User: The target is a DUF2493 domain-containing protein from Cytophagales: MKVAVIGSRTFSDYELLKDTLRCIHITEIVSGGDTGADKLAEQYSEEKSIPLQIIPHTEHPETSNASRTYNIITAAQLVVAFWDGKSPGTGDLLKYARQKEKKILLKYF

The starting design is an 83-residue minibinder: QENIEELLVRIKFFTKNGELIDQDELFFPKKEFEDIEDFIESVIKNSKERIERKLKKKLKVKVKEKIYKKKGRLYIHIFVFFD

Predicted structure:
Amino acid sequence: MKVAVIGSRTFSDYELLKDTLRCIHITEIVSGGDTGADKLAEQYSEEKSIPLQIIPHTEHPETSNASRTYNIITAAQLVVAFWDGKSPGTGDLLKYARQKEKKILLKYF
Amino acid sequence: QENIEELLVRIKFFTKNGELIDQDELFFPKKEFEDIEDFIESVIKNSKERIERKLKKKLKVKVKEKIYKKKGRLYIHIFVFFD
Repeated sequence: MKVAVIGSRTFSDYELLKDTLRCIHITEIVSGGDTGADKLAEQYSEEKSIPLQIIPHTEHPETSNASRTYNIITAAQLVVAFWDGKSPGTGDLLKYARQKEKKILLKYF
Repeated sequence: QENIEELLVRIKFFTKNGELIDQDELFFPKKEFEDIEDFIESVIKNSKERIERKLKKKLKVKVKEKIYKKKGRLYIHIFVFFD
């Protein structure tokens, strides 16, 4: 299963991320390349030798955020989110994932 | 009798003192309903085991469910209480 990991830039609980992901059969991790949850997902990918796709912010923000959101969400079969319930970027990605009818596992922190 | 288009599952974990210590939300679109029970059970098991590791003891749990439908979405609220 291809898994997109999203979340708040303030997320730092690697043990929670590991516990969440260990029971999913993951064939590829998709990360937005941001800090927090994104970086911890990249660390998990390295430790478990799981293929990683990074879709970072581009240098052209007025057109890039919609494209980045589309690319992250459509690359995945499951979206796993670590969200403080407040960060608007993660909230927007979750809204988009629901619109695209993706399975979502949301961990509040 | 309503057609259910999607499923939202909310899981909350409480101490014996009633303190909320963990919560999850699962969203399943209608066409992704295969193996939902197994996936939900796996999420609960993982959270229980994580909490047991932090407390260094095996815990019994009491589970309550609240189910309702609204606008073609089925809501399942699962409340897990540690004894």

How does it sit on the target?

Reply: All structures and binding changes here come from computational predictions, not measurements. The binder's second strand pairs with a target strand, with backbone hydrogen bonds from binder E25 and F27 to target L106 and I104. Binder D22 and D24 form salt bridges with target K107, and E25 with target R98. The following loop rests on target E101, K102 and K103, while the binder's first helix presents E49 to target R22, and R50 and R53 to target D19.

User: Is Q23N/P29I/R50L favourable or unfavourable for binding?

Reply: Strongly unfavourable in the prediction, with no reliable pose. In the parent, the best design so far, Q23 lies against target Y108, P29 against the target loop, and R50 pairs with target D13 and D19. Leucine cannot offer those acids a polar partner, though any of the edits could be responsible.

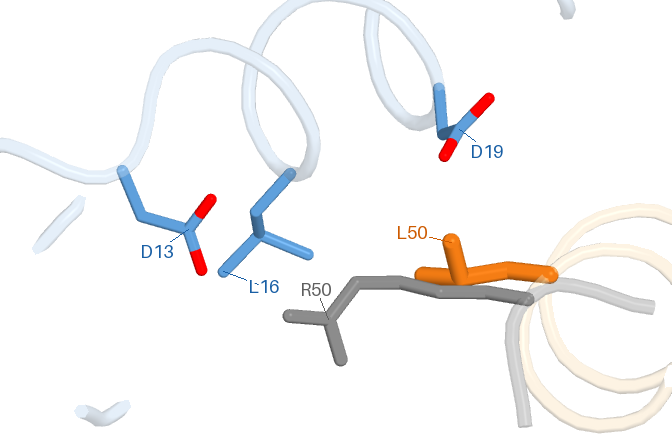
R50L is shown with target D13, L16 and D19, with the old side chain gray, the new one orange and target residues blue. Dashes in these pictures mark polar contacts in a single prediction; some don't hold up in repeat predictions, and the text doesn't count them.

User: Which binds more tightly, the D24E variant or the parent?

Reply: The parent is predicted to. Both acids pack against target K107 and form a salt bridge with it, so the contacts don't explain the loss. The shorter aspartate may hold its charge in place more easily.

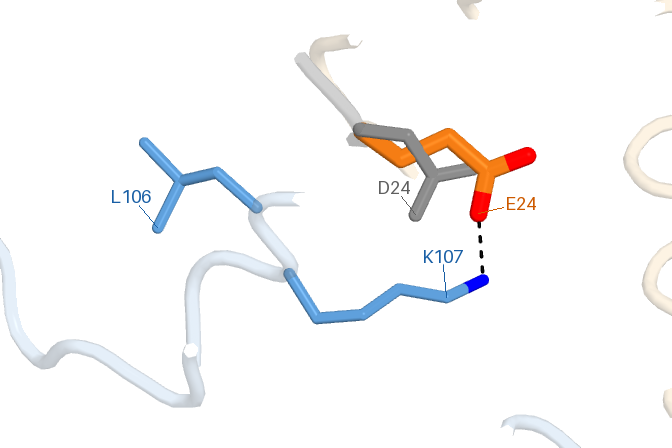
D24E is shown beside target L106 and K107.

User: Does F27M/K31N/N46F improve binding, or is it a liability?

Reply: It's a predicted liability. M27 keeps the backbone bond and the packing against target R98 and I104, and position 31 stays uninvolved. F46 adds target R22 to its contact with C23, which binder F39 and S42 now touch too. The variant loses despite this added packing, for no evident reason.

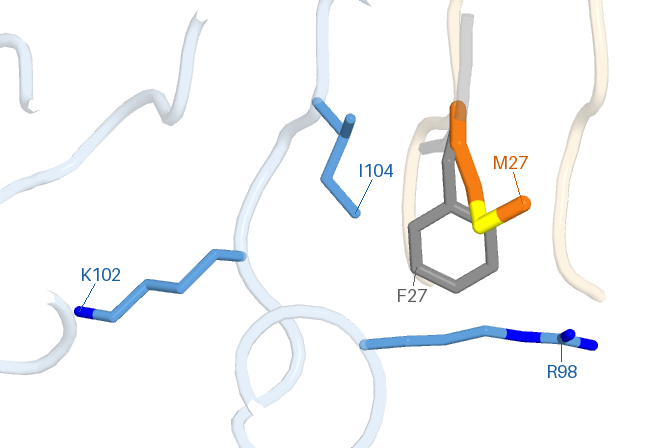
F27M is shown with target R98, K102 and I104.

User: Could F27I/E32M weaken the interaction?

Reply: Yes, it is expected to weaken it greatly, and the model cannot place the binder with confidence. The edits remove the ring lying on target R98 and I104, and the loop acid beside target K103. Either loss might matter.

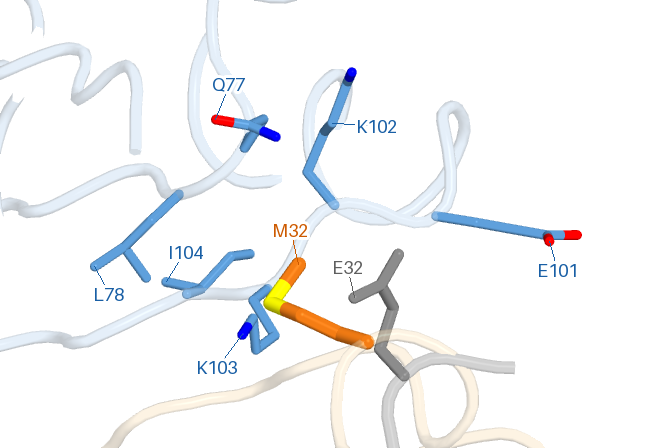
E32M, laid onto the parent's pose, is shown with target Q77, L78 and E101 through I104.

User: How does E25Q/F27V/F28D look for binding?

Reply: Poor; predicted binding deteriorates. The backbone bonds survive, but Q25 loses the salt bridge to target R98, the hydrogen bond to Y108 and the packing on L106. V27 keeps its partners, while D28 only grazes target K103, where phenylalanine packs. Binder E6 picks up target R98, apparently without making up the difference.

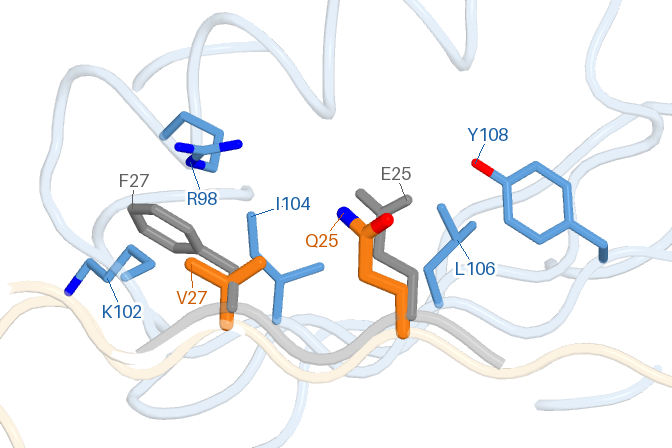
E25Q and F27V are shown with target R98, K102, I104, L106 and Y108.

User: Is E25R/P29H/F39Y favourable or unfavourable?

Reply: Very unfavourable, as modelled, and no dependable complex emerges. E25R puts a positive charge where the parent pairs with target R98, P29H removes a rigid loop contact, and F39Y adds a hydroxyl near hydrophobic target I24 and L78. Their effects can't be separated.

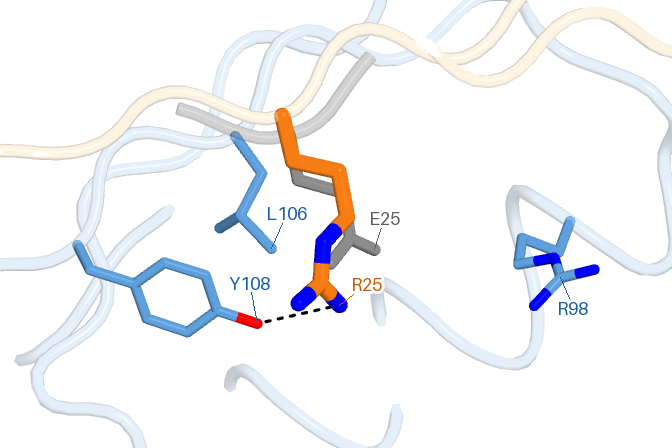
E25R is shown with target R98, L106 and Y108.

User: Compare L26V/K31E/N46L with the parent: which binds more tightly?

Reply: The parent, by a wide predicted margin. L26 packs against target L105, whereas V26 only brushes I104 and L105. L46 still meets target C23, position 31 has no lasting partner, and binder D22 loses its salt bridge to target K107. These modest shifts don't clearly explain so large a drop.

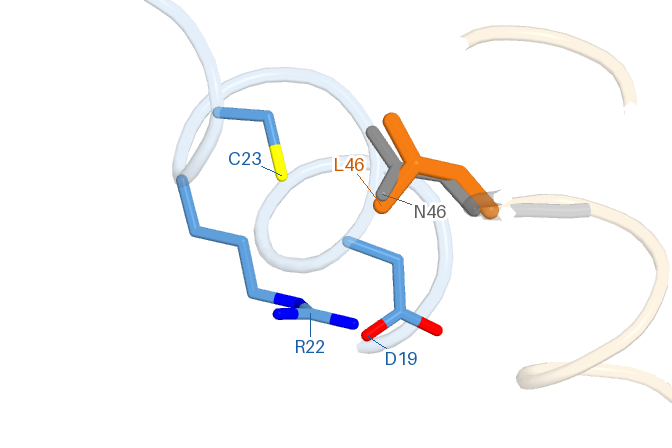
N46L is shown near target D19, R22 and C23.

User: Is Q23G/E32V/E49V an improvement or a liability?

Reply: A serious liability in the model, which leaves the pose uncertain. Glycine removes the side chain lying on target Y108 and may loosen the strand. The valines remove acids beside target K103 and R22, plausibly spoiling the charge match.

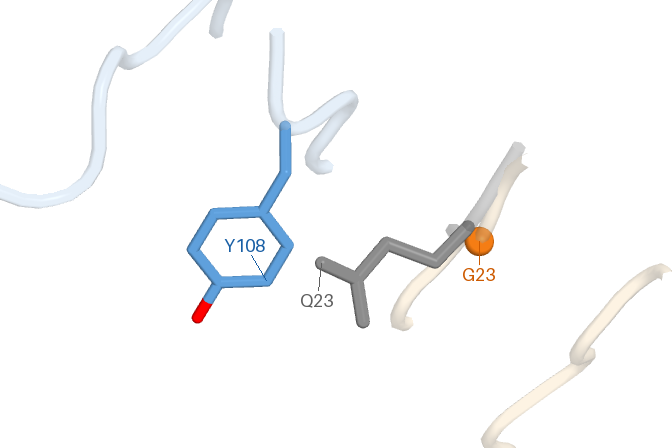
Q23G is shown beside target Y108.

User: Could E25A/K31R/R53I weaken the interaction?

Reply: Yes, severely, according to a prediction that settles on no clear arrangement. Alanine cannot reproduce E25's salt bridge to target R98, nor isoleucine R53's to target D19. Those are likelier causes than K31R, since the parent's K31 has no stable contact.

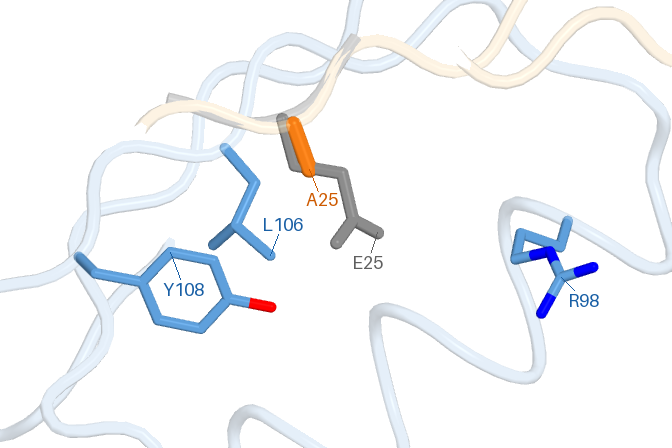
E25A is shown with target R98, L106 and Y108.

User: How does E25N/F39I/E49L look?

Reply: Very poor; computed binding falls sharply. N25 retains only its backbone bond to target L106, I39 loses a faint contact, and L49 gives up the salt bridge to target R22. Binder Q23 and S47 also let go of target Y108 and K107. New contacts from binder E6 to target R98 and F27 to target L106 don't appear to compensate.

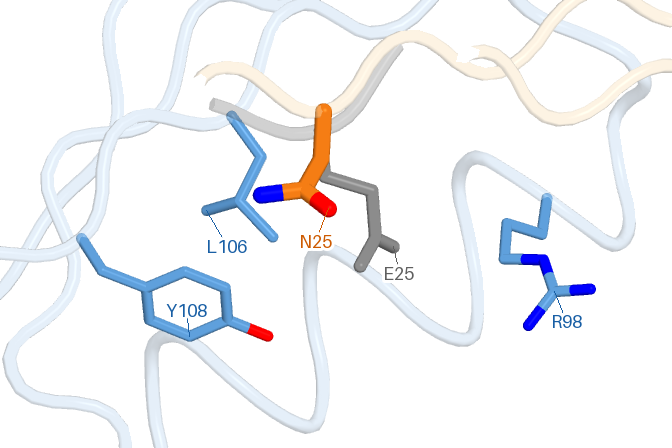
E25N is shown with target R98, L106 and Y108.

User: Is R50H favourable or unfavourable?

Reply: Favourable in the prediction, so this variant becomes the parent. The helix gives up arginine's salt bridges to target D13 and D19, but histidine still packs on L16 and D19 and hydrogen-bonds to D19. A compact polar ring seems to suit this spot better than a long charged chain.

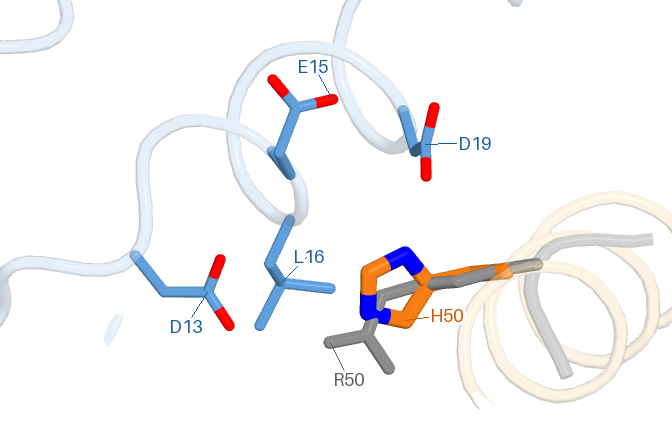
R50H is shown with target D13, E15, L16 and D19.

User: Which binds more tightly, L26F/F39Y/E49Q or the new parent?

Reply: The parent is expected to bind far more tightly, and the variant has no trustworthy placement. F26 may crowd target L105, Y39 adds polarity near target L78, and Q49 lacks the charge that pairs with target R22. Each is only a possible cause.

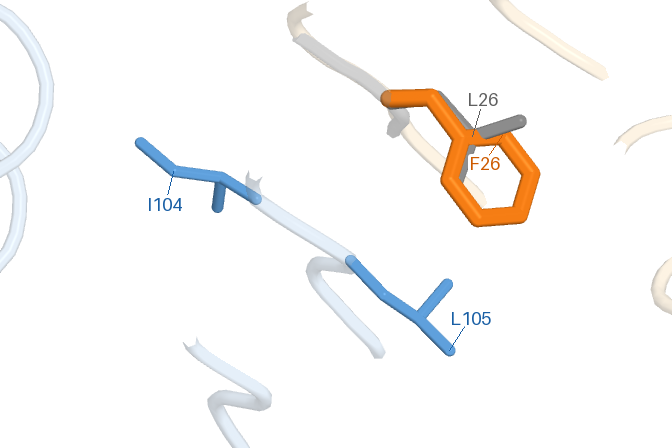
L26F is shown beside target I104 and L105.

User: Does F28L improve binding, or is it a liability?

Reply: It's a liability, as computed. Leucine still packs against target K103, and binder E25 even gains packing on target Y108, so the contacts give no clear reason. A flat aromatic face may support the lysine's long hydrocarbon stem better.

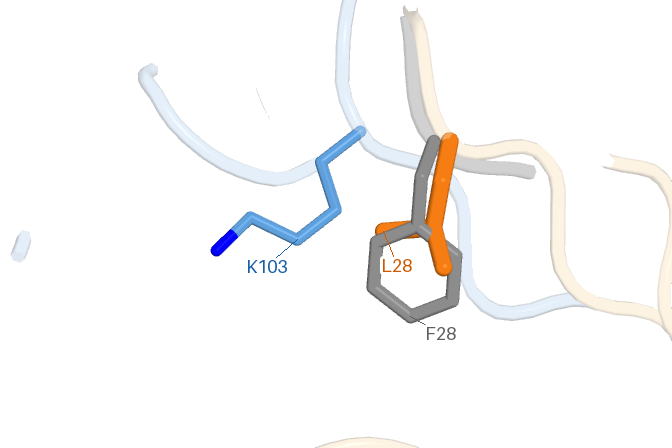
F28L is shown beside target K103.

User: Could Q23M/E25L weaken the interaction?

Reply: Yes, the model expects it to. M23 still lies on target Y108 but loses the backbone hydrogen bond that Q23 makes to it in this parent. L25 keeps the backbone bond and packing with target L106. Poorer strand pairing or the loss of polar side chains could be the cost.

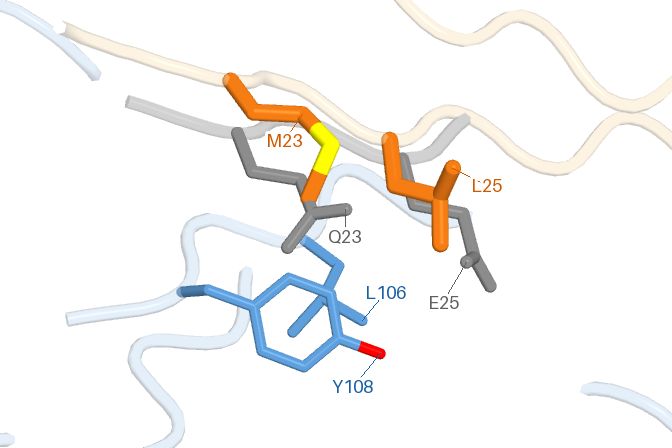
E25L and Q23M are shown with target L106 and Y108.

User: How does E5K/Q23K/R53K look?

Reply: Promising: predicted binding improves, and all three edits carry forward. K53 keeps the salt bridge to target D19 and adds one to E15, though it remains near positive target R22. K23 preserves the backbone bond and packing with target Y108, and loop position 5 stays off the interface. The added bridge is a plausible contributor, but its effect isn't isolated.

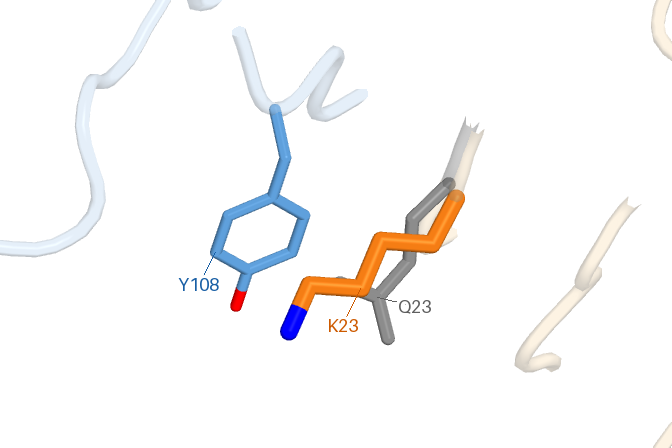
Q23K is shown beside target Y108.

User: Is S42K favourable or unfavourable?

Reply: Neither; it looks neutral in the model, and the parent keeps S42. Neither side chain at this helix position consistently reaches the target. Binder E25 loses a hydrogen bond to target Y108, at no apparent cost.

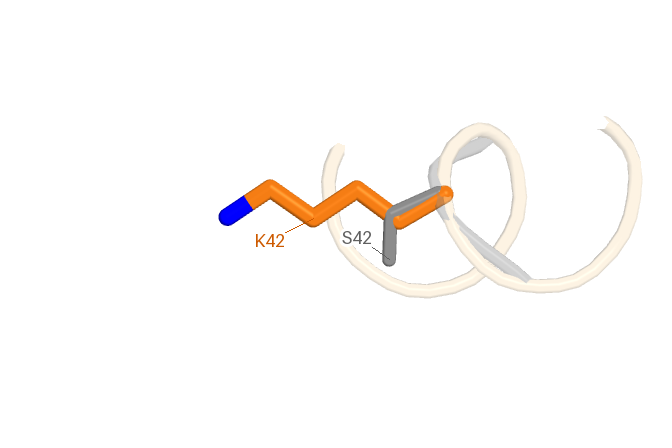
S42K is shown with no target residue close enough to draw.

User: Which binds more tightly, D22A/E34G or the parent?

Reply: The variant is predicted to, and it becomes the parent. Neither strand position 22 nor loop position 34 holds a stable contact before or after. Binder K31 now packs on target E101, while binder R73 comes near the like charge of target R98. These contacts don't readily explain the gain, which may be indirect.

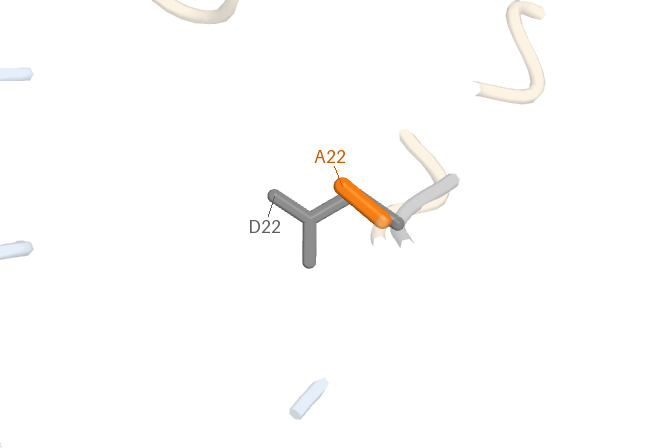
D22A is shown with no target residue within drawing range.

User: Does L26I/F33L/K56G improve binding, or is it a liability?

Reply: It improves predicted binding, and the edits are kept. I26 only skims target I104 and L105, where leucine packs on L105. Loop positions 33 and 56 have no regular partner either way, and binder K31 loses its packing on target E101. Again, the contacts leave the gain unexplained.

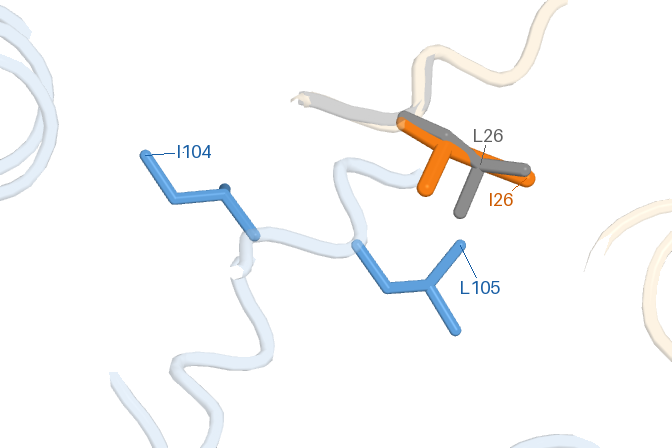
L26I is shown beside target I104 and L105.

User: Could E25R/K31S/E32T weaken the interaction?

Reply: Yes, weaker binding is predicted, so the parent stays. R25 retains the contacts with target L106 and Y108, and S31 loses a glancing touch on target E101. T32 packs against target K103 but cannot keep the salt bridge. Binder E6 gains a bridge to target R98, and F39 packing on K103. Removing acids along this basic surface may outweigh those gains.

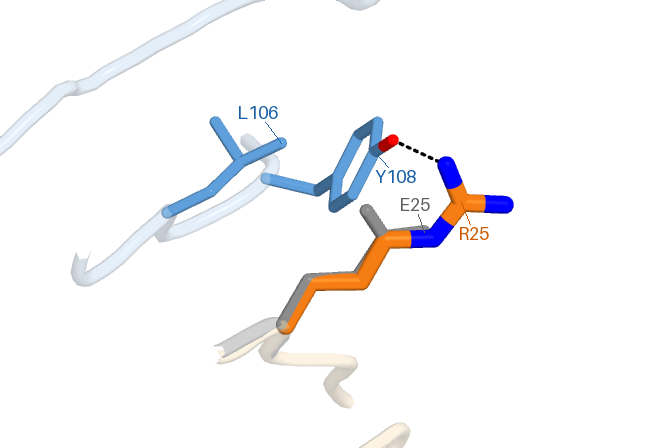
E25R is shown with target L106 and Y108.

User: Which design is best overall?

Reply: The one carrying E5K/D22A/Q23K/L26I/F33L/E34G/R50H/R53K/K56G, which has a confidently modelled interface and is predicted to bind far better than the start: QENIKELLVRIKFFTKNGELIAKDEIFFPKKELGDIEDFIESVIKNSKEHIEKKLGKKLKVKVKEKIYKKKGRLYIHIFVFFD

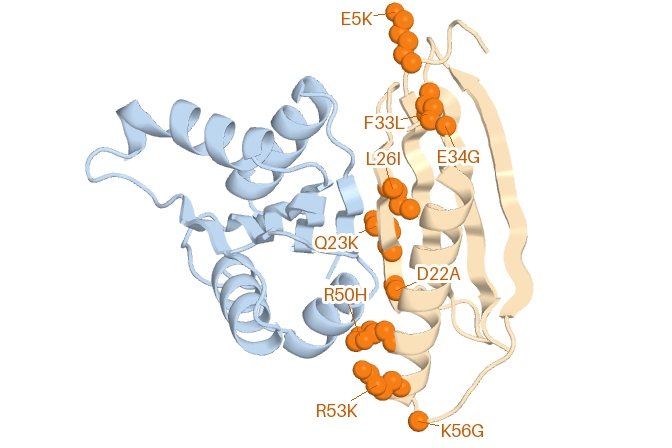
The whole final complex is shown with the target pale blue, the binder pale orange and side chains that differ from the start as orange spheres.

User: What does this target want from a binder?

Reply: The predictions favour a strand whose backbone pairs with target Y108, L106 and I104 through binder positions 23, 25 and 27. Single edits support aspartate over glutamate at 24, against target K107, and phenylalanine over leucine at 28, against target K103. E25, F27, P29 and E32 also look worth keeping: every variant replacing them fares worse, though always with other edits present.

On the binder helix, the clearest preference is histidine at 50, against target L16 and D19. The best design flanks it with matched charges, E49 for target R22 and K53 for target E15 and D19. Hydrophobic F39 and V43 cover target L78 and L105, while polar N46 and S47 hydrogen-bond to the target's D19 backbone and K107.

The predictions argue against stripping the acids that face the target's basic residues or trading polar contacts for hydrophobic bulk. Positions with little direct contact can be worth varying, and extra contacts alone don't ensure better predicted binding.